Antibody mutations against ribosomal protein uL22

A phenylalanine at the end of a helix stands out in this site on uL22, a protein of the bacterial large ribosomal subunit. Around it, nonpolar side chains mingle with charged ones. The binder is an antibody Fv.

Target sequence: MDVSAQLRFLRHGPRKVRLLADMVRGLDVQKAVSVLLFDPHHPARALKKLIESAAANARHNFQLDAANLYVKQIRVDGGPVLKRMFPRAMGRGAPIRRRTSHITVILGERVARSGKKEEKEKSKQ

Starting design: VH: QVQLVQSGAEVKKPGASVKVSCKAFGYTRGPNIIHWVRQAPGQGLEWVGWILIHSGFPRYAQKFQGRVTMTRDTSISTAYMELSRLRSDDTAVYYCARTKYTATDSFIAYWGQGTMVTVSS VL: DIQMTQSPSSVSASVGDRVTIACQASQSVSKYVNWYQQRPGKAPQLLIYKASNLQSGVPSRFSGSGSGTDFTLTINSLQPEDFATYYCQQELMLPYTFGGGTKLEIK

Modelled complex:
């Protein structure tokens, strides 16, 4: 059972957000949240809140135990580039680009440690 | 094969600073996170902090906040830990260690040989 | 911070014995406990990760179990090279913390 959540128009560029996503992809939700709590910057807090929101949705809508959830997918897309004029030096304005990101998180449920999970991982290798 | 090689032993006076290096060899998957862990003589292990090598972003245990600085130089695959305002109870072996990533797990797996730092009174 | 309490602090045993070392966390760490072996003068070496998974190259006489707050490391049929100090470590919540260690000595 997959549960998703999305954050659109995060006012941070996708490069740093993807680094954070890579750190937590595949981790159990509890570990992912703890890792992101460690980073004080806004993108990490935003991603942490998104994962927590998806876990709360799983509990509320499907009665899933958060202890059995993991970050199955996390995708970071580039969003709109916000442009601002920077008034400097005798009427020579320079545009400032503010990159945005869209983040999609999909939580999956870990099944009991059975041959089914290990067979799937072996076949992909 | 991942290998971590640390700088040599150091003897320092109280109040000084020490900078220990940790050079990484070999490849492993996943983000490159270097931990620093210390062990006072005859004592157990104590986590000092970590640094994510790609970003240079460090995190420290509260006990060391304000005295420790972790940095890296990606061009020579080396992480550094600097501890300032040294006290006699900072005498310890300082280890660097790296997280290993598998398809489903991450855990501290690879350890350097350790660097003895002695703070003499 | 999560406290990791190891017992016993030392144990004397003979080659061939079964040894069990306990580790208790001050709050739940789920299954995020690692076990390390440290021989005198050497760096720690990983034995068990995520409570029960054997690291590559570690002999099968080592096993781990537990979840939540209570964890054990078991050494079946103790060998001469197993005389060392053993540490548990939680890797769920920063700062990561270690148990106080268990010194395994030859009887």
């Amino acid at each position: 059972m997959d549960v998703s959540a999305q954050l659109r128009f995060l006012r941070h560029g996708p490069r740093k957000v993807r680094l954070l996503a890579d750190m937590v992809r595949g981790l159990d939700v509890q570990k992912a949240v703890s890792v992101l709590l460690f980073d004080p910057h806004h993108p990490a807090r935003a991603l942490k809140k998104l994962i927590e929101s998806a876990a709360a949705n799983a509990r509320h809508n499907f009665q899933l135990d958060a202890a059995n959830l993991y970050v199955k997918q996390i995708r970071v897309d580039g969003g709109p580039v916000l442009k601002r004029m920077f008034p400097r030096a005798m009427g020579r304005g320079a545009p400032i680009r503010r990159r945005t990101s869209h983040i999609t998180v999909i939580l999956g449920e870990r099944v009991a440690r059975s041959g089914k999970k290990e067979e799937k991982e072996k076949s992909k290798q | 094969q991942v290998q971590l090689v640390q700088s040599g032993a150091e003897v320092k006076k109280p109040g000084a600073s020490v900078k220990v290096s940790c050079k990484a060899f070999g490849y492993t998957r996943g983000p490159n996170i270097i931990h620093w862990v210390r062990q006072a003589p005859g004592q157990g292990l104590e986590w000092v902090g970590w640094i994510l090598i790609h970003s240079g972003f460090p995190r420290y245990a509260q006990k060391f906040q304000g005295r420790v600085t972790m940095t890296r130089d990606t061009s020579i695959s080396t992480a550094y830990m600097e501890l300032s305002r040294l006290r006699s109870d900072d005498t310890a072996v300082y280890y660097c260690a790296r997280t290993k990533y598998t398809a489903t797990d991450s855990f501290i797996a690879y350890w350097g040989q350790g660097t003895m730092v002695t703070v003499s009174s | 911070d999560i406290q990791m309490t190891q017992s016993p602090s030392s144990v004397s045993a003979s080659v061939g014995d079964r040894v069990t070392i306990a580790c208790q966390a001050s709050q739940s760490v789920s299954k995020y406990v690692n076990w390390y072996q440290q021989r005198p003068g050497k760096a720690p070496q990983l034995l068990i990760y995520k409570a029960s998974n054997l690291q590559s190259g570690v002999p099968s006489r080592f096993s781990g179990s537990g979840s939540g707050t209570d964890f054990t490391l078991t050494i079946n049929s103790l060998q001469p090279e197993d005389f060392a100090t053993y540490y548990c470590q939680q890797e769920l919540m920063l700062p990561y913390t270690f148990g106080g260690g268990t010194k395994l000595e030859i009887k």

Structures and outcomes here are all computed, with no laboratory measurement behind any verdict. Numbering runs sequentially along each chain. Binder residues are marked VH or VL, and unmarked residues belong to the target.

Initially, VH Trp47, VH Arg59 and VL Leu94 lie against Phe38, VH Pro31 meets Met23, and VL Tyr32 and VL Lys50 engage Asp28. Each mutant is built from and compared with the baseline, the best design so far.

1. Problem: What do VH T104S in CDR-H3 and VL M93Q in CDR-L3 do together? Solution: The modelled interaction is about unchanged, and the baseline stays. VH Thr104 grazes Gly26 and Arg110, while the smaller serine grazes Arg110 and Val111. VL 93 only brushes Ser34 with either side chain. The pose shifts, gaining packing on Leu27 and Val35 but losing it on Leu19, changes that may offset each other.

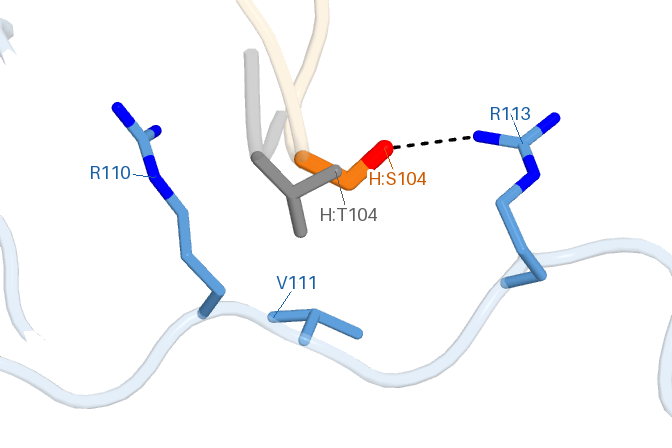
VH T104S near Arg110, Val111 and Arg113, with the old binder laid onto the new pose, the old side chain gray, the new orange and target residues blue. In every panel, a dashed line is a polar contact in that particular model; the text counts only contacts that most of the models share.

2. Problem: How does VH P58A in CDR-H2 fare with VL Y32R in CDR-L1? Solution: This mutant greatly underperforms in silico and is dropped. VL Tyr32 hydrogen-bonds to Asp28 and rests against it and Lys31, whereas VH Pro58 has no consistent contact. The mutant cannot be placed reliably. Trading a ring for a positive charge beside Lys31 may be costly, though removing proline could also alter CDR-H2.

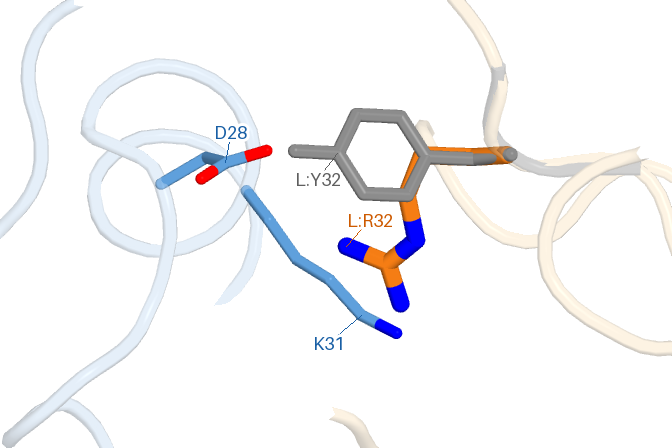
VL Y32R near Asp28 and Lys31, overlaid on the baseline pose.

3. Problem: What if VL Y32R comes with VH L52M in CDR-H2? Solution: The mutant is expected to be a much weaker binder and is set aside. VH Leu52 only skims Met23 in the baseline, and no dependable structure shows where methionine goes. VL Y32R, shared with the previous mutant, is the likelier cause, but neither pairing isolates it.

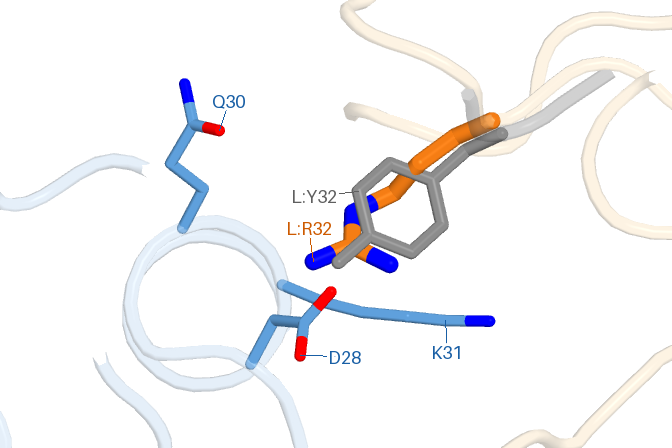
VL Y32R beside Asp28, Gln30 and Lys31, overlaid on the baseline pose.

4. Problem: What follows from VH F57L in CDR-H2? Solution: Predicted binding holds level, so phenylalanine stays. The ring has no steady target contact here, while leucine packs against Met23, and VL Ser30 gains a hydrogen bond to Gln30. Leucine suits a nonpolar neighbor, yet the added contacts bring no clear benefit.

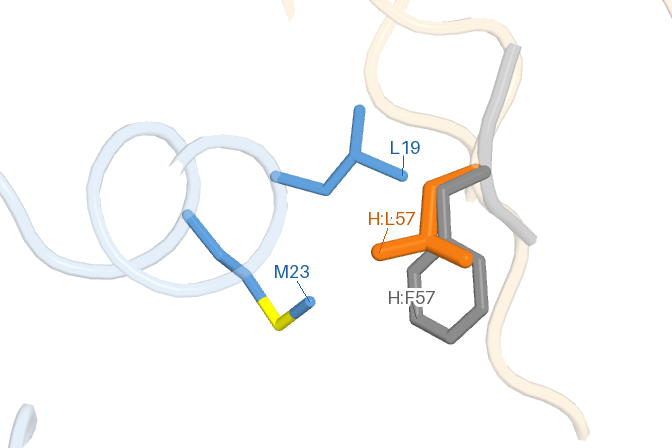
VH F57L near Leu19 and Met23, with the old binder laid onto the new pose.

5. Problem: How does VL L94E in CDR-L3 compare with the baseline? Solution: It is computed to be unfavorable and is not kept. Leucine lies against Phe38, a natural hydrophobic pairing. The mutant's pose is uncertain, but a carboxylate beside that ring would plausibly lose water without finding a compensating partner.

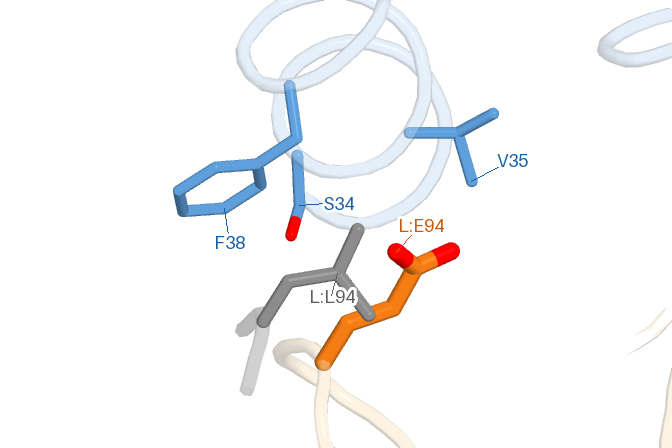
VL L94E with Ser34, Val35 and Phe38.

6. Problem: What happens with VH P31I in CDR-H1 and VL K50W in CDR-L2? Solution: The modelled interaction gets far weaker, and the baseline stands. VH Pro31 rests on Met23, and VL Lys50 forms a salt bridge with Asp28 despite the like charge of nearby Arg110. Tryptophan cannot make that bridge, and isoleucine may reshape CDR-H1. With both changed and no trustworthy pose, the cause remains open.

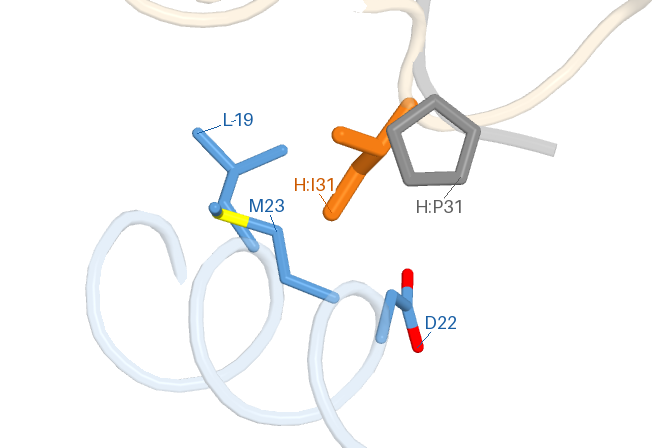
VH P31I near Leu19, Asp22 and Met23, overlaid on the baseline pose.

7. Problem: What is the effect of VH T104E and VH S106I, both in CDR-H3? Solution: The mutant roughly ties in silico and is not adopted. Where threonine makes only glancing contact, VH Glu104 packs against Arg110, makes a backbone hydrogen bond with it and forms a salt bridge with Arg113. VH Ile106 keeps the backbone bond to Lys31 but exchanges serine's other hydrogen bond to it for packing on Leu27. Exposed salt bridges often add little, which may explain the tie.

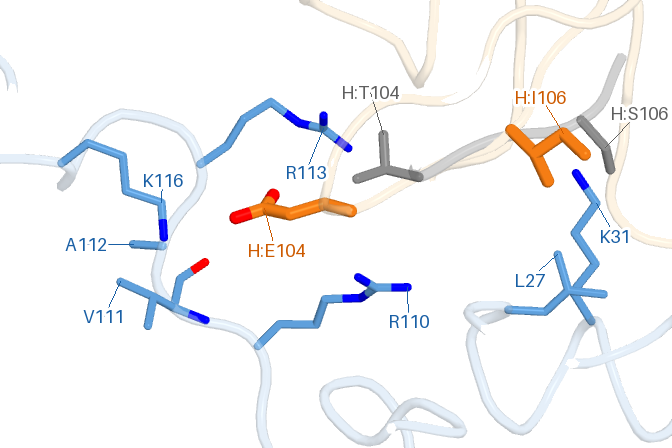
VH T104E and VH S106I with Leu27, Lys31, Arg110 and Arg113.

8. Problem: What does VH G56D in CDR-H2 do? Solution: It outperforms in silico and becomes the baseline. Neither glycine nor aspartate steadily touches the target. The pose shifts and VH His54 loses its packing on Leu19, so the contacts do not explain the gain. Replacing a flexible glycine may change the loop's preferred shape.

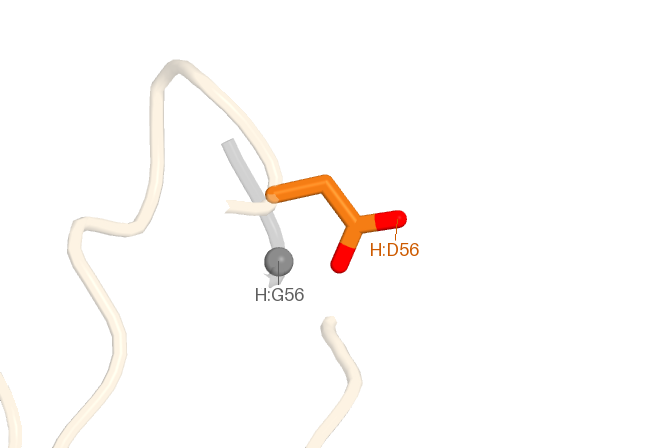
VH G56D, with no target residue near enough to draw.

9. Problem: How do VH R59Y in CDR-H2 and VH T104S in CDR-H3 fare together? Solution: The modelled interaction gets stronger, and both are carried forward. In the baseline, VH Arg59 lies against Phe38 and Asp39, hydrogen-bonding to the former's backbone and forming a salt bridge with the latter. Tyrosine keeps only the Phe38 packing, but the pose shifts and VH Trp50 and VH Phe57 join it there. VH Ser104 replaces threonine's packing on Arg110 with a backbone hydrogen bond. The aromatic cluster is a plausible source of the gain, although neither mutation is isolated.

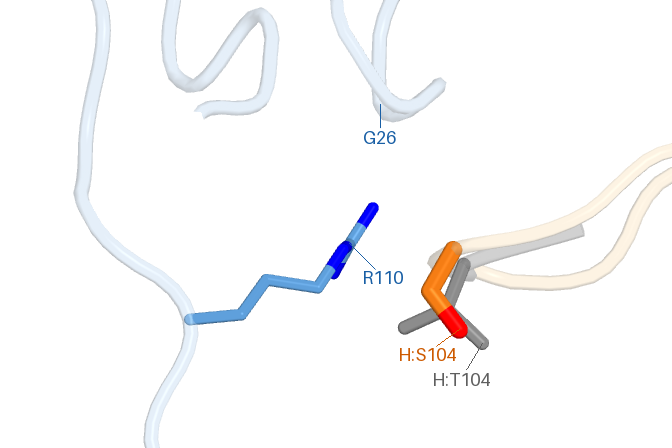
VH T104S beside Gly26 and Arg110.

10. Problem: What comes of VH Y59R in CDR-H2 with VL E91D in CDR-L3? Solution: The pair is computed to be highly unfavorable and is discarded. VH Arg59 still meets Phe38, adding a salt bridge to Asp39 and a hydrogen bond to His41. However, the pose moves, VH Trp50 and VH Phe57 leave Phe38, and VH Tyr101 leaves Leu27. VL Asp91 retains glutamate's salt bridge and backbone hydrogen bond with Lys31. Dispersal of the aromatic cluster may be responsible, but the shorter acid could contribute.

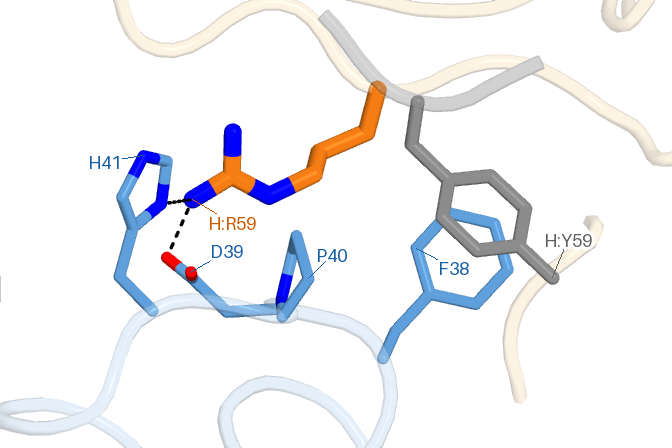
VH Y59R with Phe38, Asp39, Pro40 and His41.

11. Problem: How does the design respond to VH I33L in CDR-H1? Solution: A weaker binder is expected, so isoleucine stays. Leucine packs against Met23, which isoleucine only brushes. Meanwhile, VH Tyr101 loses its hydrogen bond to the Met23 backbone and its contact with Leu27, and VH Ser104 loses its bond to Arg110. Moving the side-chain branch seems to disturb CDR-H3.

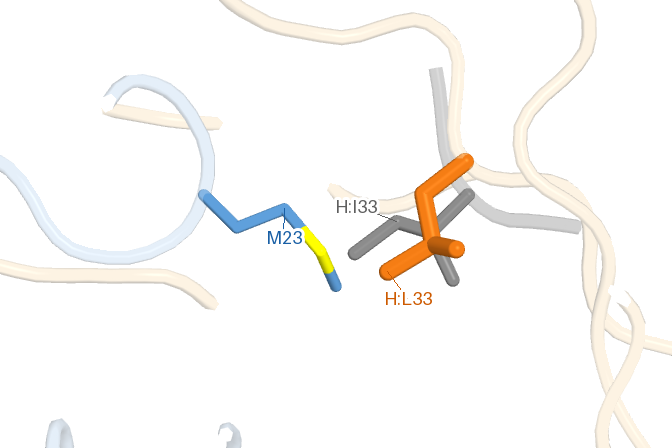
VH I33L next to Met23.

12. Problem: What results from VL M93S and VL L94G in CDR-L3? Solution: Computed binding is much the same, and neither is kept. VL 93 remains peripheral, near Ser34. Glycine gives up most of leucine's contact with Phe38, but VL Tyr96 now packs there and may compensate. This suggests that VL L94E suffers more from added charge than from losing leucine, though the baselines differ.

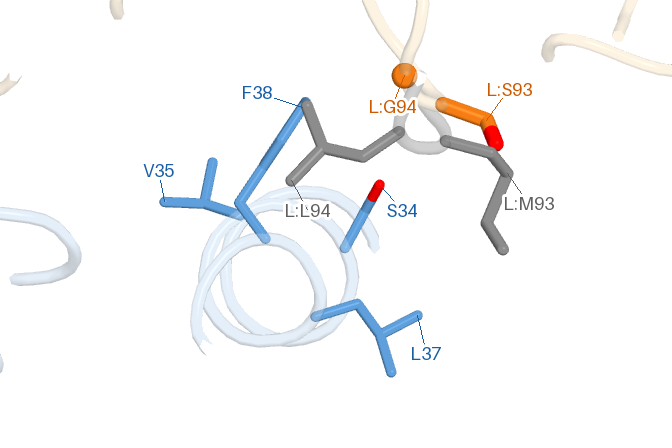
VL L94G and VL M93S with Ser34, Val35, Leu37 and Phe38.

13. Problem: What do VH H54E and VH S55Y in CDR-H2 do? Solution: The mutant is expected to be a stronger binder and takes over as the baseline. Both old residues merely graze Leu19. VH Glu54 now packs against it, while VH Tyr55 reaches Lys16, Leu20, Phe38 and Asp39 and hydrogen-bonds to Asp39. A large ring with a polar tip appears to suit this mixed surface, though either mutation may contribute.

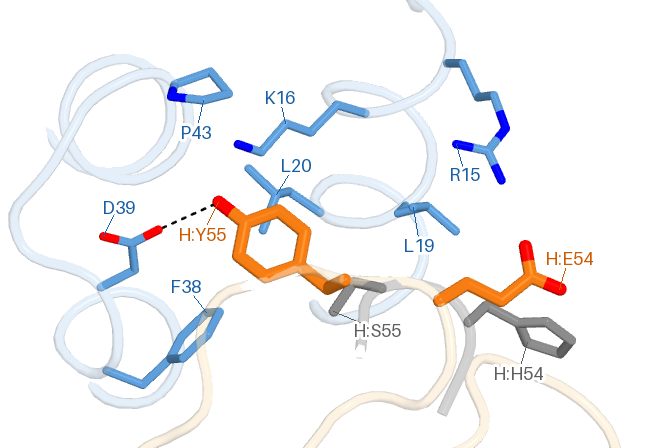
VH S55Y and VH H54E with Lys16, Leu19, Leu20, Phe38 and Asp39.

14. Problem: How does VH Y55I in CDR-H2 fare with VL Y96E in CDR-L3? Solution: The modelled interaction gets much weaker, and both tyrosines stay. VH Ile55 touches Lys16 and Leu19 but lacks the ring's contacts with Leu20, Phe38 and Asp39. VL Tyr96 skims Lys31 and Val35, whereas glutamate finds no steady partner. VH Trp50 also loses Met23, and VH Phe57 loses Pro40. Reduced CDR-H2 packing and a poorly accommodated charge are both plausible causes.

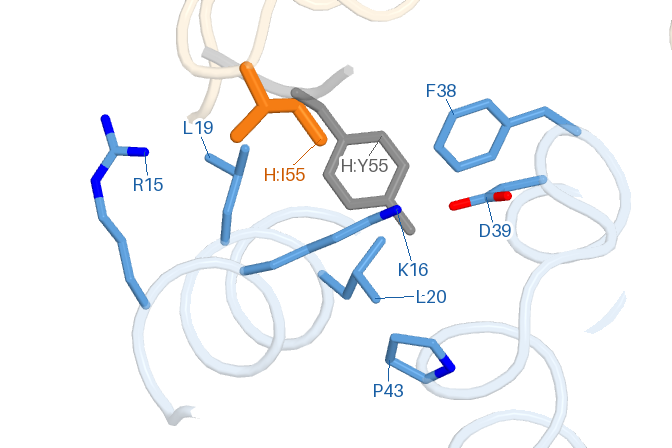
VH Y55I with Lys16, Leu19, Leu20, Phe38 and Asp39.

15. Problem: What happens with VH L52T in CDR-H2 and VL E91D in CDR-L3? Solution: This mutant underperforms in silico and is dropped. In this baseline VH Leu52 rests on Met23, a contact the smaller, more polar threonine loses. VH Tyr55 also leaves Phe38 and Asp39 and picks up Leu19. VL Asp91 again preserves the bonds to Lys31. The contacts point toward VH 52, but both mutants carrying VL E91D fall behind, so it remains suspect.

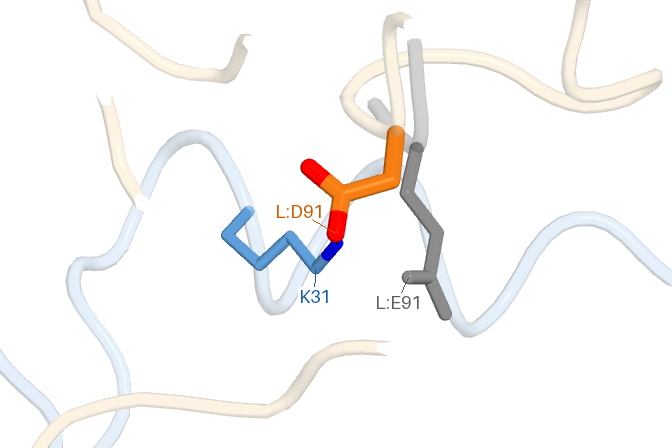
VL E91D beside Lys31.

16. Problem: What is the effect of VH S104T in CDR-H3 with VL S30N in CDR-L1? Solution: The pair is computed to be about neutral, leaving the baseline in place. Threonine loses serine's backbone hydrogen bond to Arg110, while VH Ile33 gains packing on Met23. VL Asn30 hydrogen-bonds to Gln30 as serine does. The Arg110 bond appears dispensable, unless the other changes mask its loss.

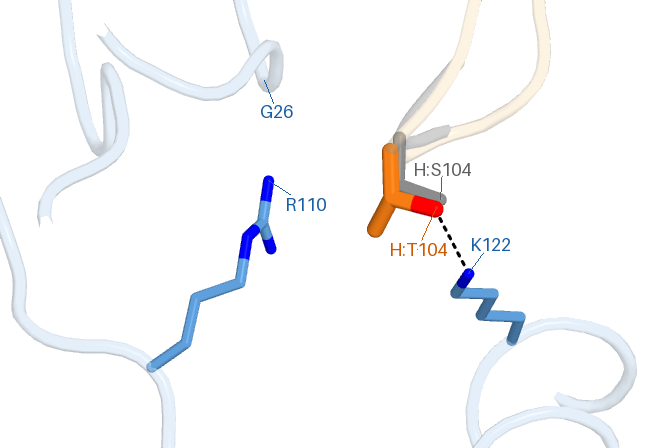
VH S104T with Gly26, Arg110 and Lys122.

17. Problem: What does VL S30N do alone? Solution: It performs about like the baseline in silico and is not adopted. Either small polar side chain hydrogen-bonds to Gln30. By inference, VH S104T is also near neutral, which makes VH R59Y the likelier contributor in mutant 9.

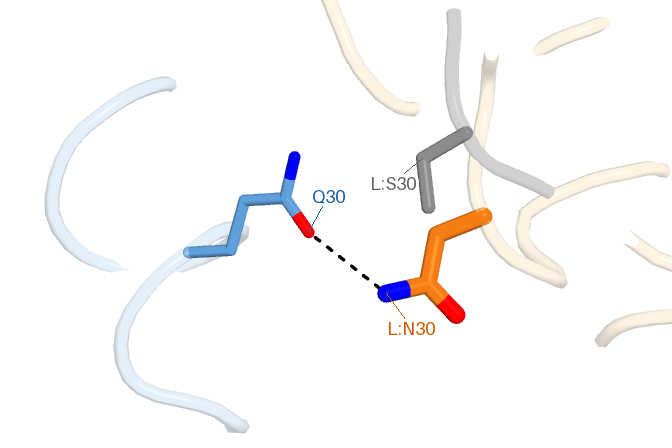
VL S30N next to Gln30.

The best design overall is mutant 13, which carries VH H54E, S55Y, G56D, R59Y and T104S and is expected to be a far stronger binder than the starting design.

Final design: VH: QVQLVQSGAEVKKPGASVKVSCKAFGYTRGPNIIHWVRQAPGQGLEWVGWILIEYDFPYYAQKFQGRVTMTRDTSISTAYMELSRLRSDDTAVYYCARTKYTASDSFIAYWGQGTMVTVSS VL: DIQMTQSPSSVSASVGDRVTIACQASQSVSKYVNWYQQRPGKAPQLLIYKASNLQSGVPSRFSGSGSGTDFTLTINSLQPEDFATYYCQQELMLPYTFGGGTKLEIK

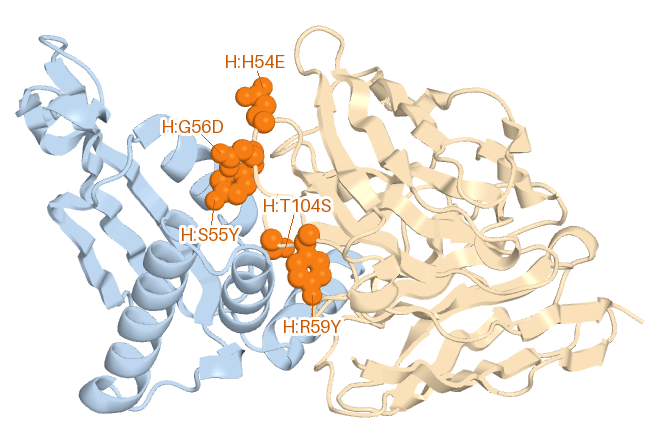
The whole final complex, with the target pale blue, the binder pale orange and side chains that differ from the start as orange spheres.

The predictions favor a binder that surrounds Phe38 with aromatic side chains: VH Trp50, VH Tyr55, VH Phe57 and VH Tyr59, with VH Tyr55 also hydrogen-bonding to Asp39. Met23 is covered by largely nonpolar partners, namely VH Pro31, VH Trp50, VH Leu52 and VH Tyr101. The favored design has glutamate at VH 54 against Leu19, aspartate rather than glycine at VH 56 despite no steady contact, and isoleucine rather than leucine at VH 33.

On the polar side, the predictions favor keeping complementary charges, VL Lys50 for Asp28 and VL Glu91 for Lys31, with VL Tyr32 touching both target residues. VL 30, VL 93 and VH 104 tolerate the alternatives tried. The models disfavor an acid at VL 94 beside Phe38. Less certainly, because the evidence comes from paired mutations, they disfavor arginine at VL 32 or VH 59, an acid at VL 96, and smaller side chains at VH 52, VH 55 or VL 91.